# Minibinder edits against an HxlR-type helix-turn-helix protein

The target was the HTH hxlR-type domain-containing protein from Acrocarpospora phusangensis.

Target sequence: MGMKMTRSRAQDPNVCGVTAAIAVIDGKWKTVLLWTLESGPHRPGELRRGLPGLTEKVLTQTLREMEADGLVHREVHDVRPLKTVYSLTSFGRELADALEPLSDWGHRRLEKLTEAQPVS

Starting minibinder sequence: SRREYRRYLRALSPKARRAYRRLLRALRRLVRRVKAAGSPDGDYRVLQTMQYLIWKARVRAGLSRADYRRIKAMALYAYQRLRRQ

Predicted structure:
């Protein structure tokens, strides 16, 4: 029931663009995977090797969501064993670029909070 | 990859390279603290703090967008190596 509302906002043409974009990046690992894929294509095993806290189940689910949102492209090579490679789409790279100034704003806000808090 | 990491390192400006060395020292300290705490979410939290540290390095050193992006990729690779140890 409630899980449909988060995903449906990402695909609802009647919400504002900011709300739709937030829904697309909503997820613990999505921005990390965007960061990783900015450097080029990766196999699922490569995505996990440096991230022991990211289980195969969570990775698979997260990549499926990102593929459904048009951010990543999944290519299956017909070799043995089967080789699956993920890469950013051009649309996914546009999102990654759009996140840079937002990240800068967020980090500047964190700086303000740190300056406002008293030291012990 | 190791080969790609070396290529990025050679491409960094001198100021970006100095900023990266400072970032690596901070990263090593952070990873040691997270390993000592043993938190199941330690990797995720380190990656969040790492993005903040990279941003600070960019601002403090006035890094180009290209050097900033190189350092982002390099730092993630370095984290993966430190976690393997």
């Amino acid at each position: 029931m409630g899980m449909k509302m988060t995903r449906s906002r990402a695909q609802d043409p009647n919400v504002c663009g900011v709300t739709a974009a937030i829904a697309v990046i909503d997820g613990k690992w999505k921005t990390v995977l965007l960061w990783t894929l900015e450097s080029g294509p990766h196999r699922p095993g490569e995505l996990r090797r440096g991230l022991p806290g990211l289980t195969e189940k969570v990775l698979t689910q997260t990549l499926r969501e990102m593929e459904a949102d048009g951010l990543v492209h999944r290519e299956v090579h017909d070799v043995r064993p089967l080789k699956t490679v993920y890469s950013l789409t051009s649309f996914g790279r546009e999102l990654a670029d759009a996140l840079e100034p937002l990240s800068d704003w967020g980090h500047r806000r964190l700086e303000k909070l740190t300056e406002a808090q008293p030291v012990s | 990859s190791r080969r790609e990491y070396r290529r990025y390192l050679r491409a960094l400006s001198p100021k970006a390279r100095r900023a990266y060395r400072r970032l690596l020292r901070a990263l090593r300290r952070l990873v040691r603290r997270v390993k000592a705490a043993g938190s199941p979410d330690g990797d995720y939290r380190v990656l969040q703090t790492m993005q903040y540290l990279i941003w600070k390095a960019r601002v403090r050193a006035g890094l180009s967008r290209a050097d900033y992006r190189r350092i982002k990729a390099m730092a993630l690779y370095a984290y993966q190596r430190l976690r393997r140890q």

All structures and effects on binding described here were predicted by computer, and none was measured in a laboratory.

Step 1. Changing D to L at position 43, in helix 3 of the binder, was predicted to be harmful, so the starting sequence remained the working design. The aspartate had rested against P52 in a target loop and formed a hydrogen bond to the backbone of neighbouring G53. Leucine still met P52, but its side chain could not make that bond. Elsewhere, binder L47 lost contact with target V32, while binder R83 gained a hydrogen bond to the backbone of target R49. Losing the polar attachment to the loop was a likely part of the cost.

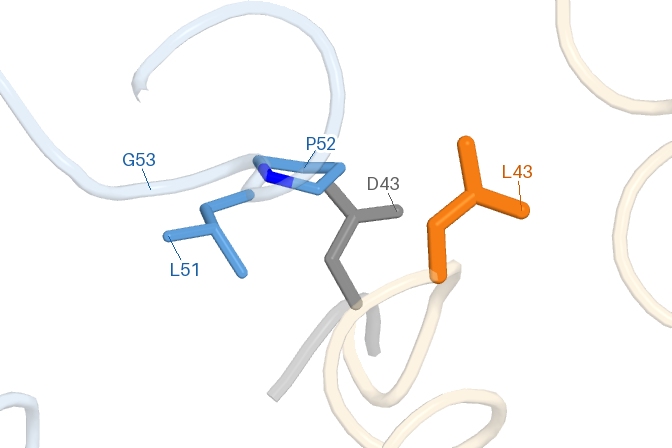
D to L at position 43 near target L51, P52 and G53, with the old side chain in gray, the new one in orange and target residues in blue. Each close-up shows one of several predicted models, with close polar atoms joined by dashes; the text follows the consensus of the predictions, so the two can differ.

Step 2. With Y to R at position 52, also in helix 3, the design ranked far lower, and the edit was dropped. Tyrosine had lain against H107 and E111 on a target helix and hydrogen bonded to E111. Arginine kept only the H107 contact, despite a charge that might have suited the glutamate. Binder K56 paired with E111 instead, and salt bridges disappeared between binder D41 and target K28 and between binder R69 and target E100. This patch seemed to prefer a flat ring tipped with a hydroxyl to a flexible, charged chain.

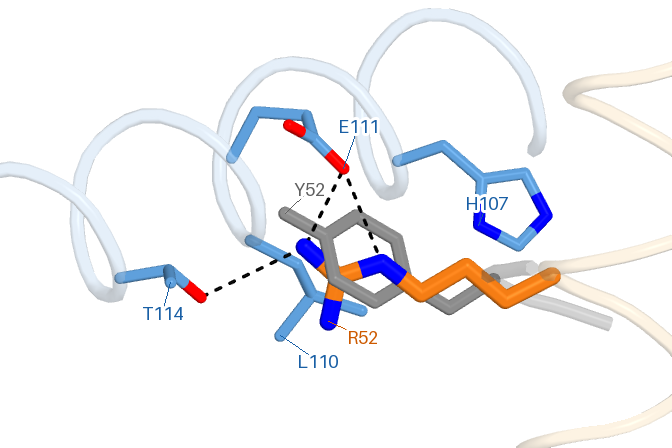
Y to R at position 52, with target H107, L110, E111 and T114.

Step 3. The edit R to K at position 60 in helix 3 left the ranking about the same and was not kept. Neither residue made a lasting contact with the target, and both carried a positive charge. Binder D43 stopped touching target P52, with no evident penalty.

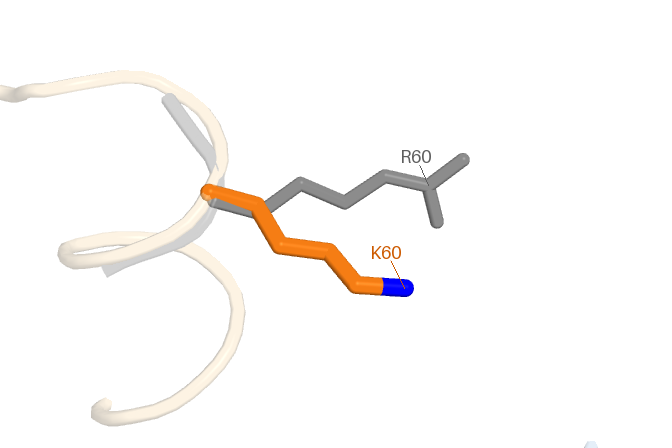
R to K at position 60, with no target residue near enough to draw.

Step 4. Y to D at position 44 in helix 3 was expected to hurt, and the tyrosine stayed. It had covered target K28, W29 and V32 and hydrogen bonded to the K28 backbone. Aspartate reached only K28, forming a salt bridge with it, while binder D41 lost its own bridge to that lysine. The edit apparently just moved a charge pair from one residue to another and gave up the ring's hydrophobic contacts in doing so.

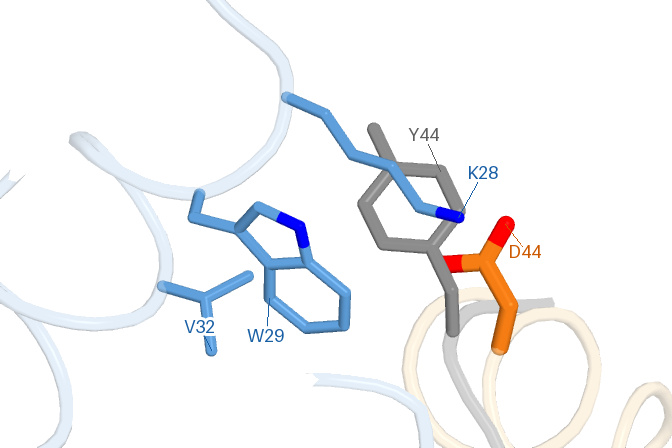
Y to D at position 44, beside target K28, W29 and V32.

Step 5. A design carrying Y to S at position 52 ranked lower than the working design and was set aside. Serine only grazed target H107, and both the packing and the hydrogen bond with E111 were gone. Although serine also has a hydroxyl, it presumably held the group too close to the binder backbone to reach. Taken with step 2, this suggested that tyrosine's ring both filled space and positioned the polar tip.

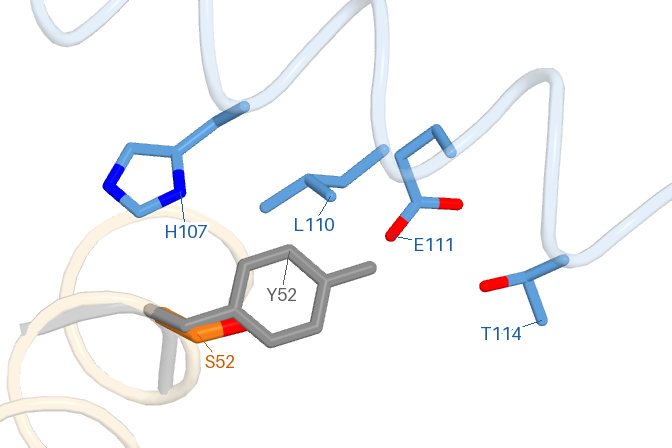
Y to S at position 52, shown with target H107, L110, E111 and T114.

Step 6. R to Q at position 84, near the end of helix 4, was predicted to be helpful and entered the working design. Arginine had made no stable contact with the target, whereas glutamine settled against target R49. Binder D43 also picked up a contact with target L51. One plausible reading was that removing a positive charge near the target's arginine relieved repulsion and let the helix end sit more closely.

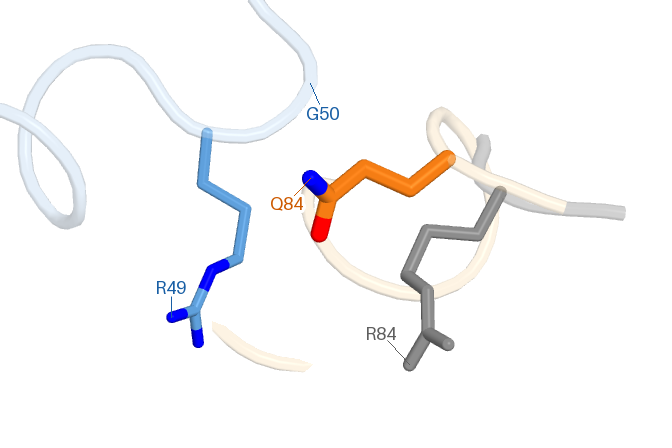
R to Q at position 84, with target R49 and G50.

Step 7. Changing Q to M at position 80 in helix 4 was expected to help, and it was carried forward with Q84. In the working design, the glutamine at 80 had touched target R49 and hydrogen bonded to its backbone. Methionine lay against target L47 and G50 instead. Binder D43 regained its bond to the target G53 backbone, and binder Q84 reached target G50, while binder K72 and R83 lost their packing against target W35 and G50, respectively. A flexible nonpolar side chain beside the target's leucine may have been worth more than the hydrogen bond it replaced.

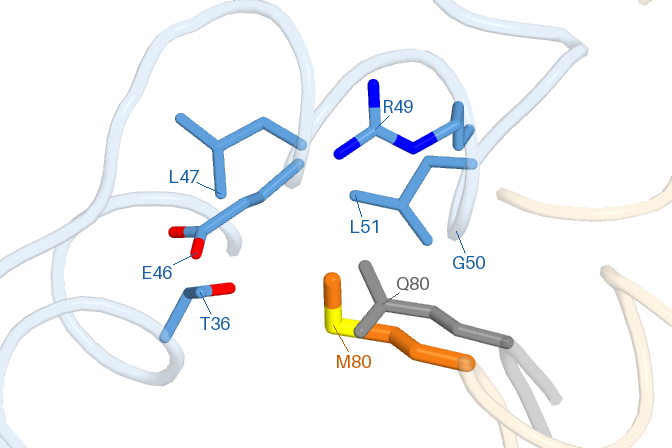
Q to M at position 80, among target T36, E46, L47, R49, G50 and L51.

Step 8. D to G at position 43 was predicted to be very harmful and was discarded. The aspartate had contacted target L51 and bonded to the G53 backbone, but glycine merely brushed G50, L51 and P52. New hydrogen bonds, from binder P40 to target G53 and from binder Y79 to target G50, did not compensate. Binder L47 shifted from target V32 to L51, and binder Y52 and Y79 lost target L110 and L51, respectively. Besides removing the side chain that held the loop, glycine may have loosened helix 3, since it generally favors helices poorly.

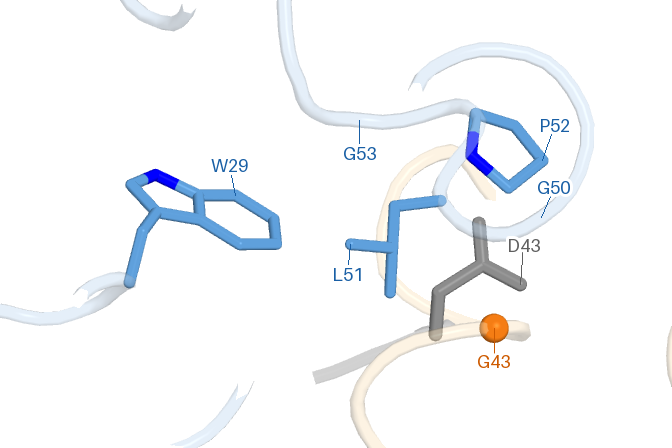
D to G at position 43, with target W29, G50, L51, P52 and G53.

Step 9. Q to M at position 48 in helix 3 was predicted to be harmless but brought no gain, so it was not adopted. Glutamine had no persistent target contact, and methionine only skimmed target V32. The added hydrophobic surface probably lay too far from the target to be buried usefully.

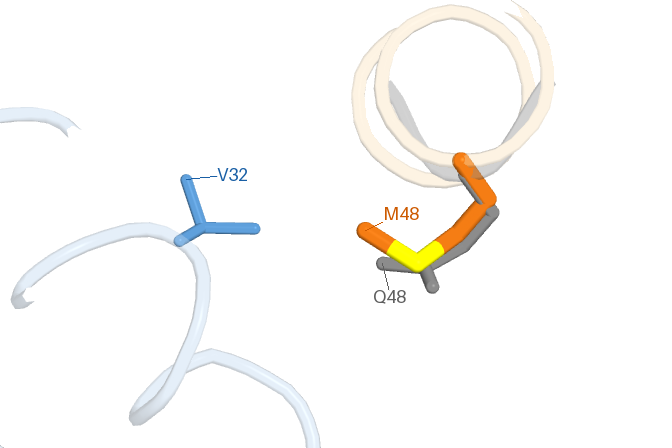
Q to M at position 48, near target V32.

Step 10. After D to H at position 43, the design ranked much lower, and aspartate was retained. Histidine leaned on target P52 but lacked the aspartate's contact with L51 and its hydrogen bond to G53. Binder Y44, Y79 and M80 also came away from target V32, L51 and L47, respectively, although binder L47 gained target L51 and binder Y52 gained packing against target E111. The bulkier ring appeared to fit the loop poorly and to disturb the hydrophobic contacts around it.

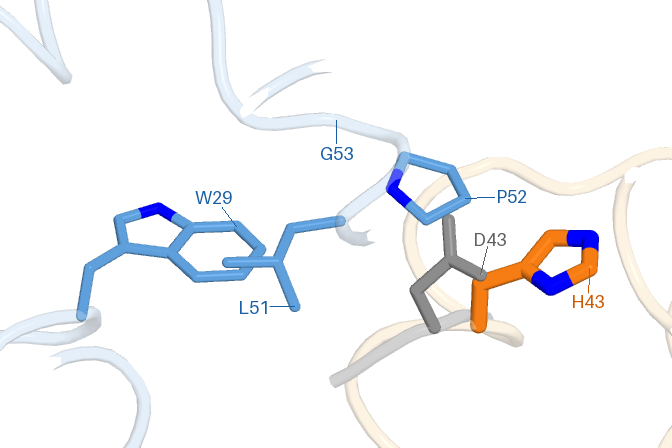
D to H at position 43, beside target W29, L51, P52 and G53.

Step 11. P to A at position 40, in the binder loop before helix 3, made no appreciable difference to the ranking, and the working design was unchanged. Each residue made only glancing contact with target G53. The backbone restraint that proline provides did not seem important to the modelled interface.

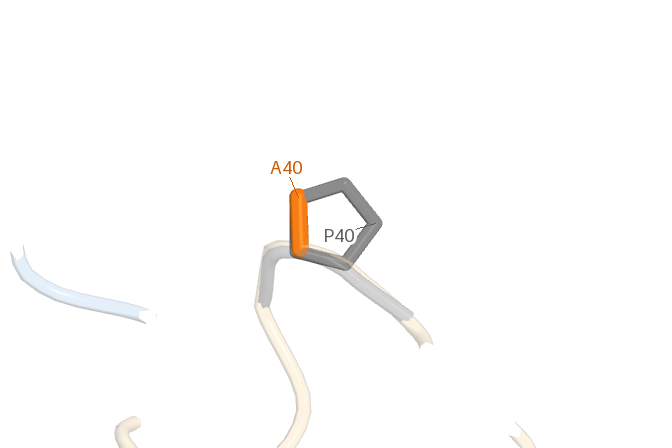
P to A at position 40, with no target residue close enough to be shown.

Step 12. R to K at position 69 in helix 4 was expected neither to help nor to hurt, and arginine stayed. It had formed salt bridges with D97 and E100 on a target helix, and lysine reproduced them. Either long, positively charged side chain apparently served this acidic patch.

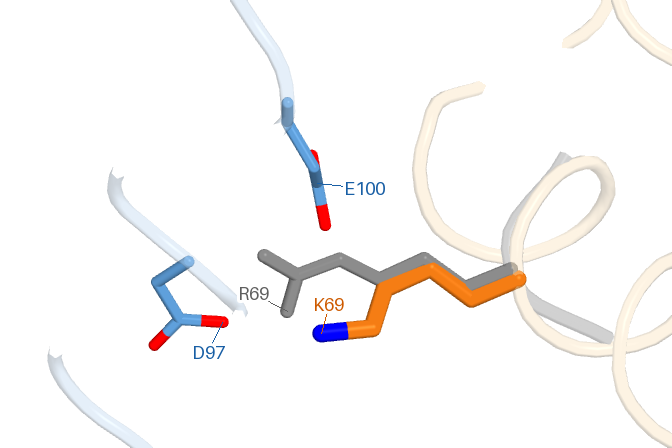
R to K at position 69, with target D97 and E100.

Step 13. The edit D to E at position 43 ranked lower and was not carried forward. Glutamate preserved the charge, the contact with target L51 and the bond to the G53 backbone, and it also lay against G53. Binder L47 gained contacts with target W29 and L51, while binder Y52 lost target L110 and binder Q84 lost target G50. These contacts did not clearly explain the result. The extra methylene may have nudged the binder out of position, which would mean that length mattered here as well as hydrogen bonding.

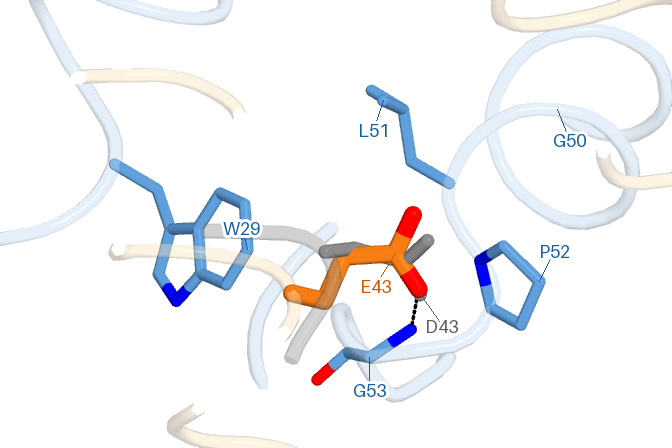
D to E at position 43, shown with target W29, G50, L51, P52 and G53.

Step 14. L to Q at position 76 in helix 4 was expected to hurt badly, so leucine was kept. Like leucine, glutamine sat against target W35 and T36, and it even added a hydrogen bond to T36. Nearby, however, binder Y44 lost target V32, binder L47 moved from target V32 and W35 to W29 and L51, and binder D43 picked up target P52. Burying a polar amide means stripping water from it, and the new bond probably could not repay that cost or the disturbed hydrophobic packing.

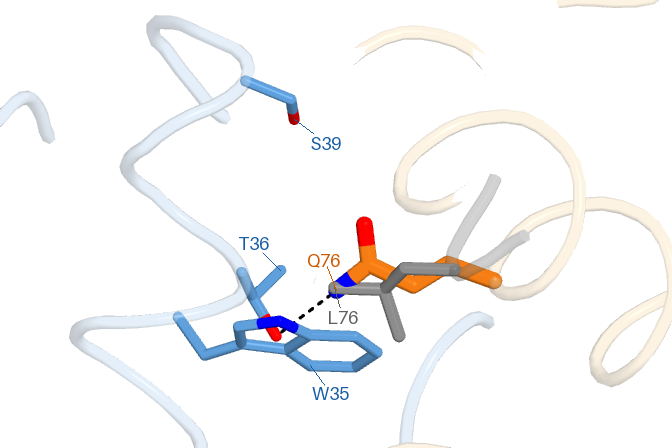
L to Q at position 76, with target W35, T36 and S39.

Step 15. With R to N at position 69, the design ranked far below the working design and was dropped. The short, neutral asparagine lost the salt bridges to target D97 and E100 and held no regular target contact. Surrounding residues changed partners: target E100 lost binder R65 and gained binder Y68 and K72, while binder R58 paired with target D104. These replacements were evidently not enough. Alongside the lysine result, this pointed to a need for positive charge on a long side chain.

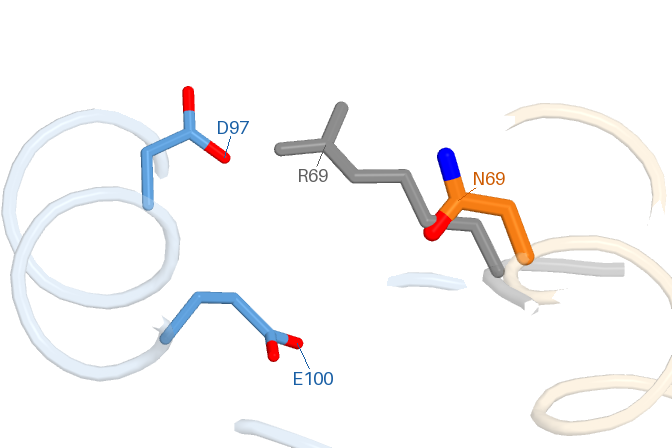
R to N at position 69, near target D97 and E100.

Step 16. Q to L at position 51 in helix 3 ranked about level with the working design and was not taken up. Glutamine and leucine both rested on target W35. That contact seemed to depend more on a side chain of suitable size than on its polarity.

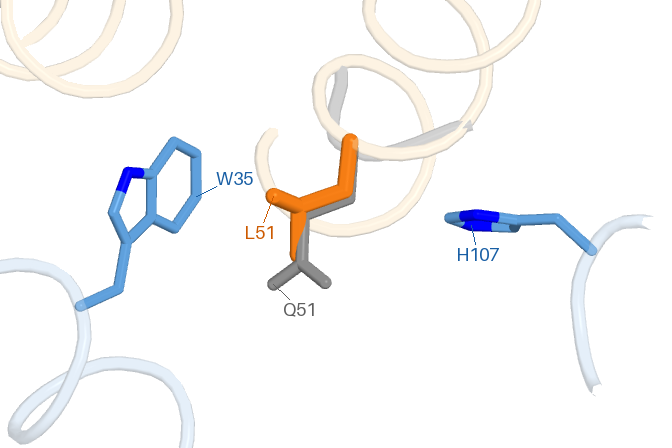
Q to L at binder position 51, with target W35 and H107.

The best design overall was the one reached in step 7, combining R to Q at position 84 with Q to M at position 80. It ranked far higher than the starting design, and its interface was predicted with confidence.

Final sequence: SRREYRRYLRALSPKARRAYRRLLRALRRLVRRVKAAGSPDGDYRVLQTMQYLIWKARVRAGLSRADYRRIKAMALYAYMRLRQQ

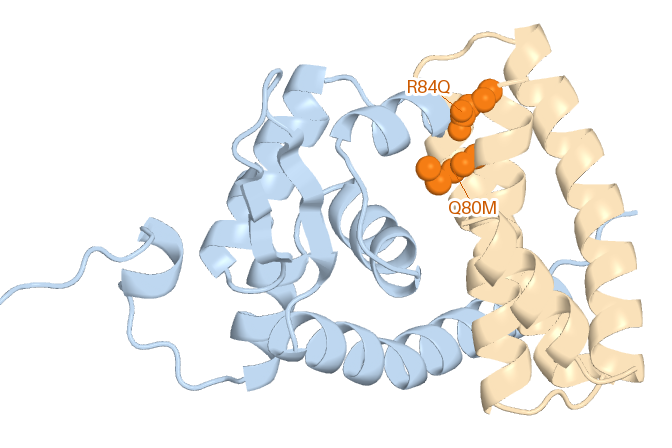
The whole final complex, with the target in pale blue, the binder in pale orange and the side chains that differ from the start as orange spheres.

For this target, the predictions favored a hydrophobic centre with well-placed polar contacts around it. Binder Y44, L47, M50, Q51 and L76 covered the target surface formed by W29, V32, W35 and T36. Tyrosine was preferred to aspartate at 44 and leucine strongly to glutamine at 76, while 51 accepted glutamine or leucine. At the end of helix 4, the preferred residues were nonpolar methionine at 80, against target L47 and G50, and neutral glutamine at 84, beside target R49.

Around that centre, the predictions favored aspartate at 43 for the backbone of target G53, tyrosine at 52 for target H107, L110 and E111, and arginine or lysine at 69 for target D97 and E100. Binder W55 against target D104, H107, R108 and E111, and binder D41 against target K28, also belonged to the modelled interface, though neither was edited. The changes to avoid were removing the aromatic rings at 44 or 52, making 76 polar, putting a short neutral residue at 69, and replacing D43, even with glutamate.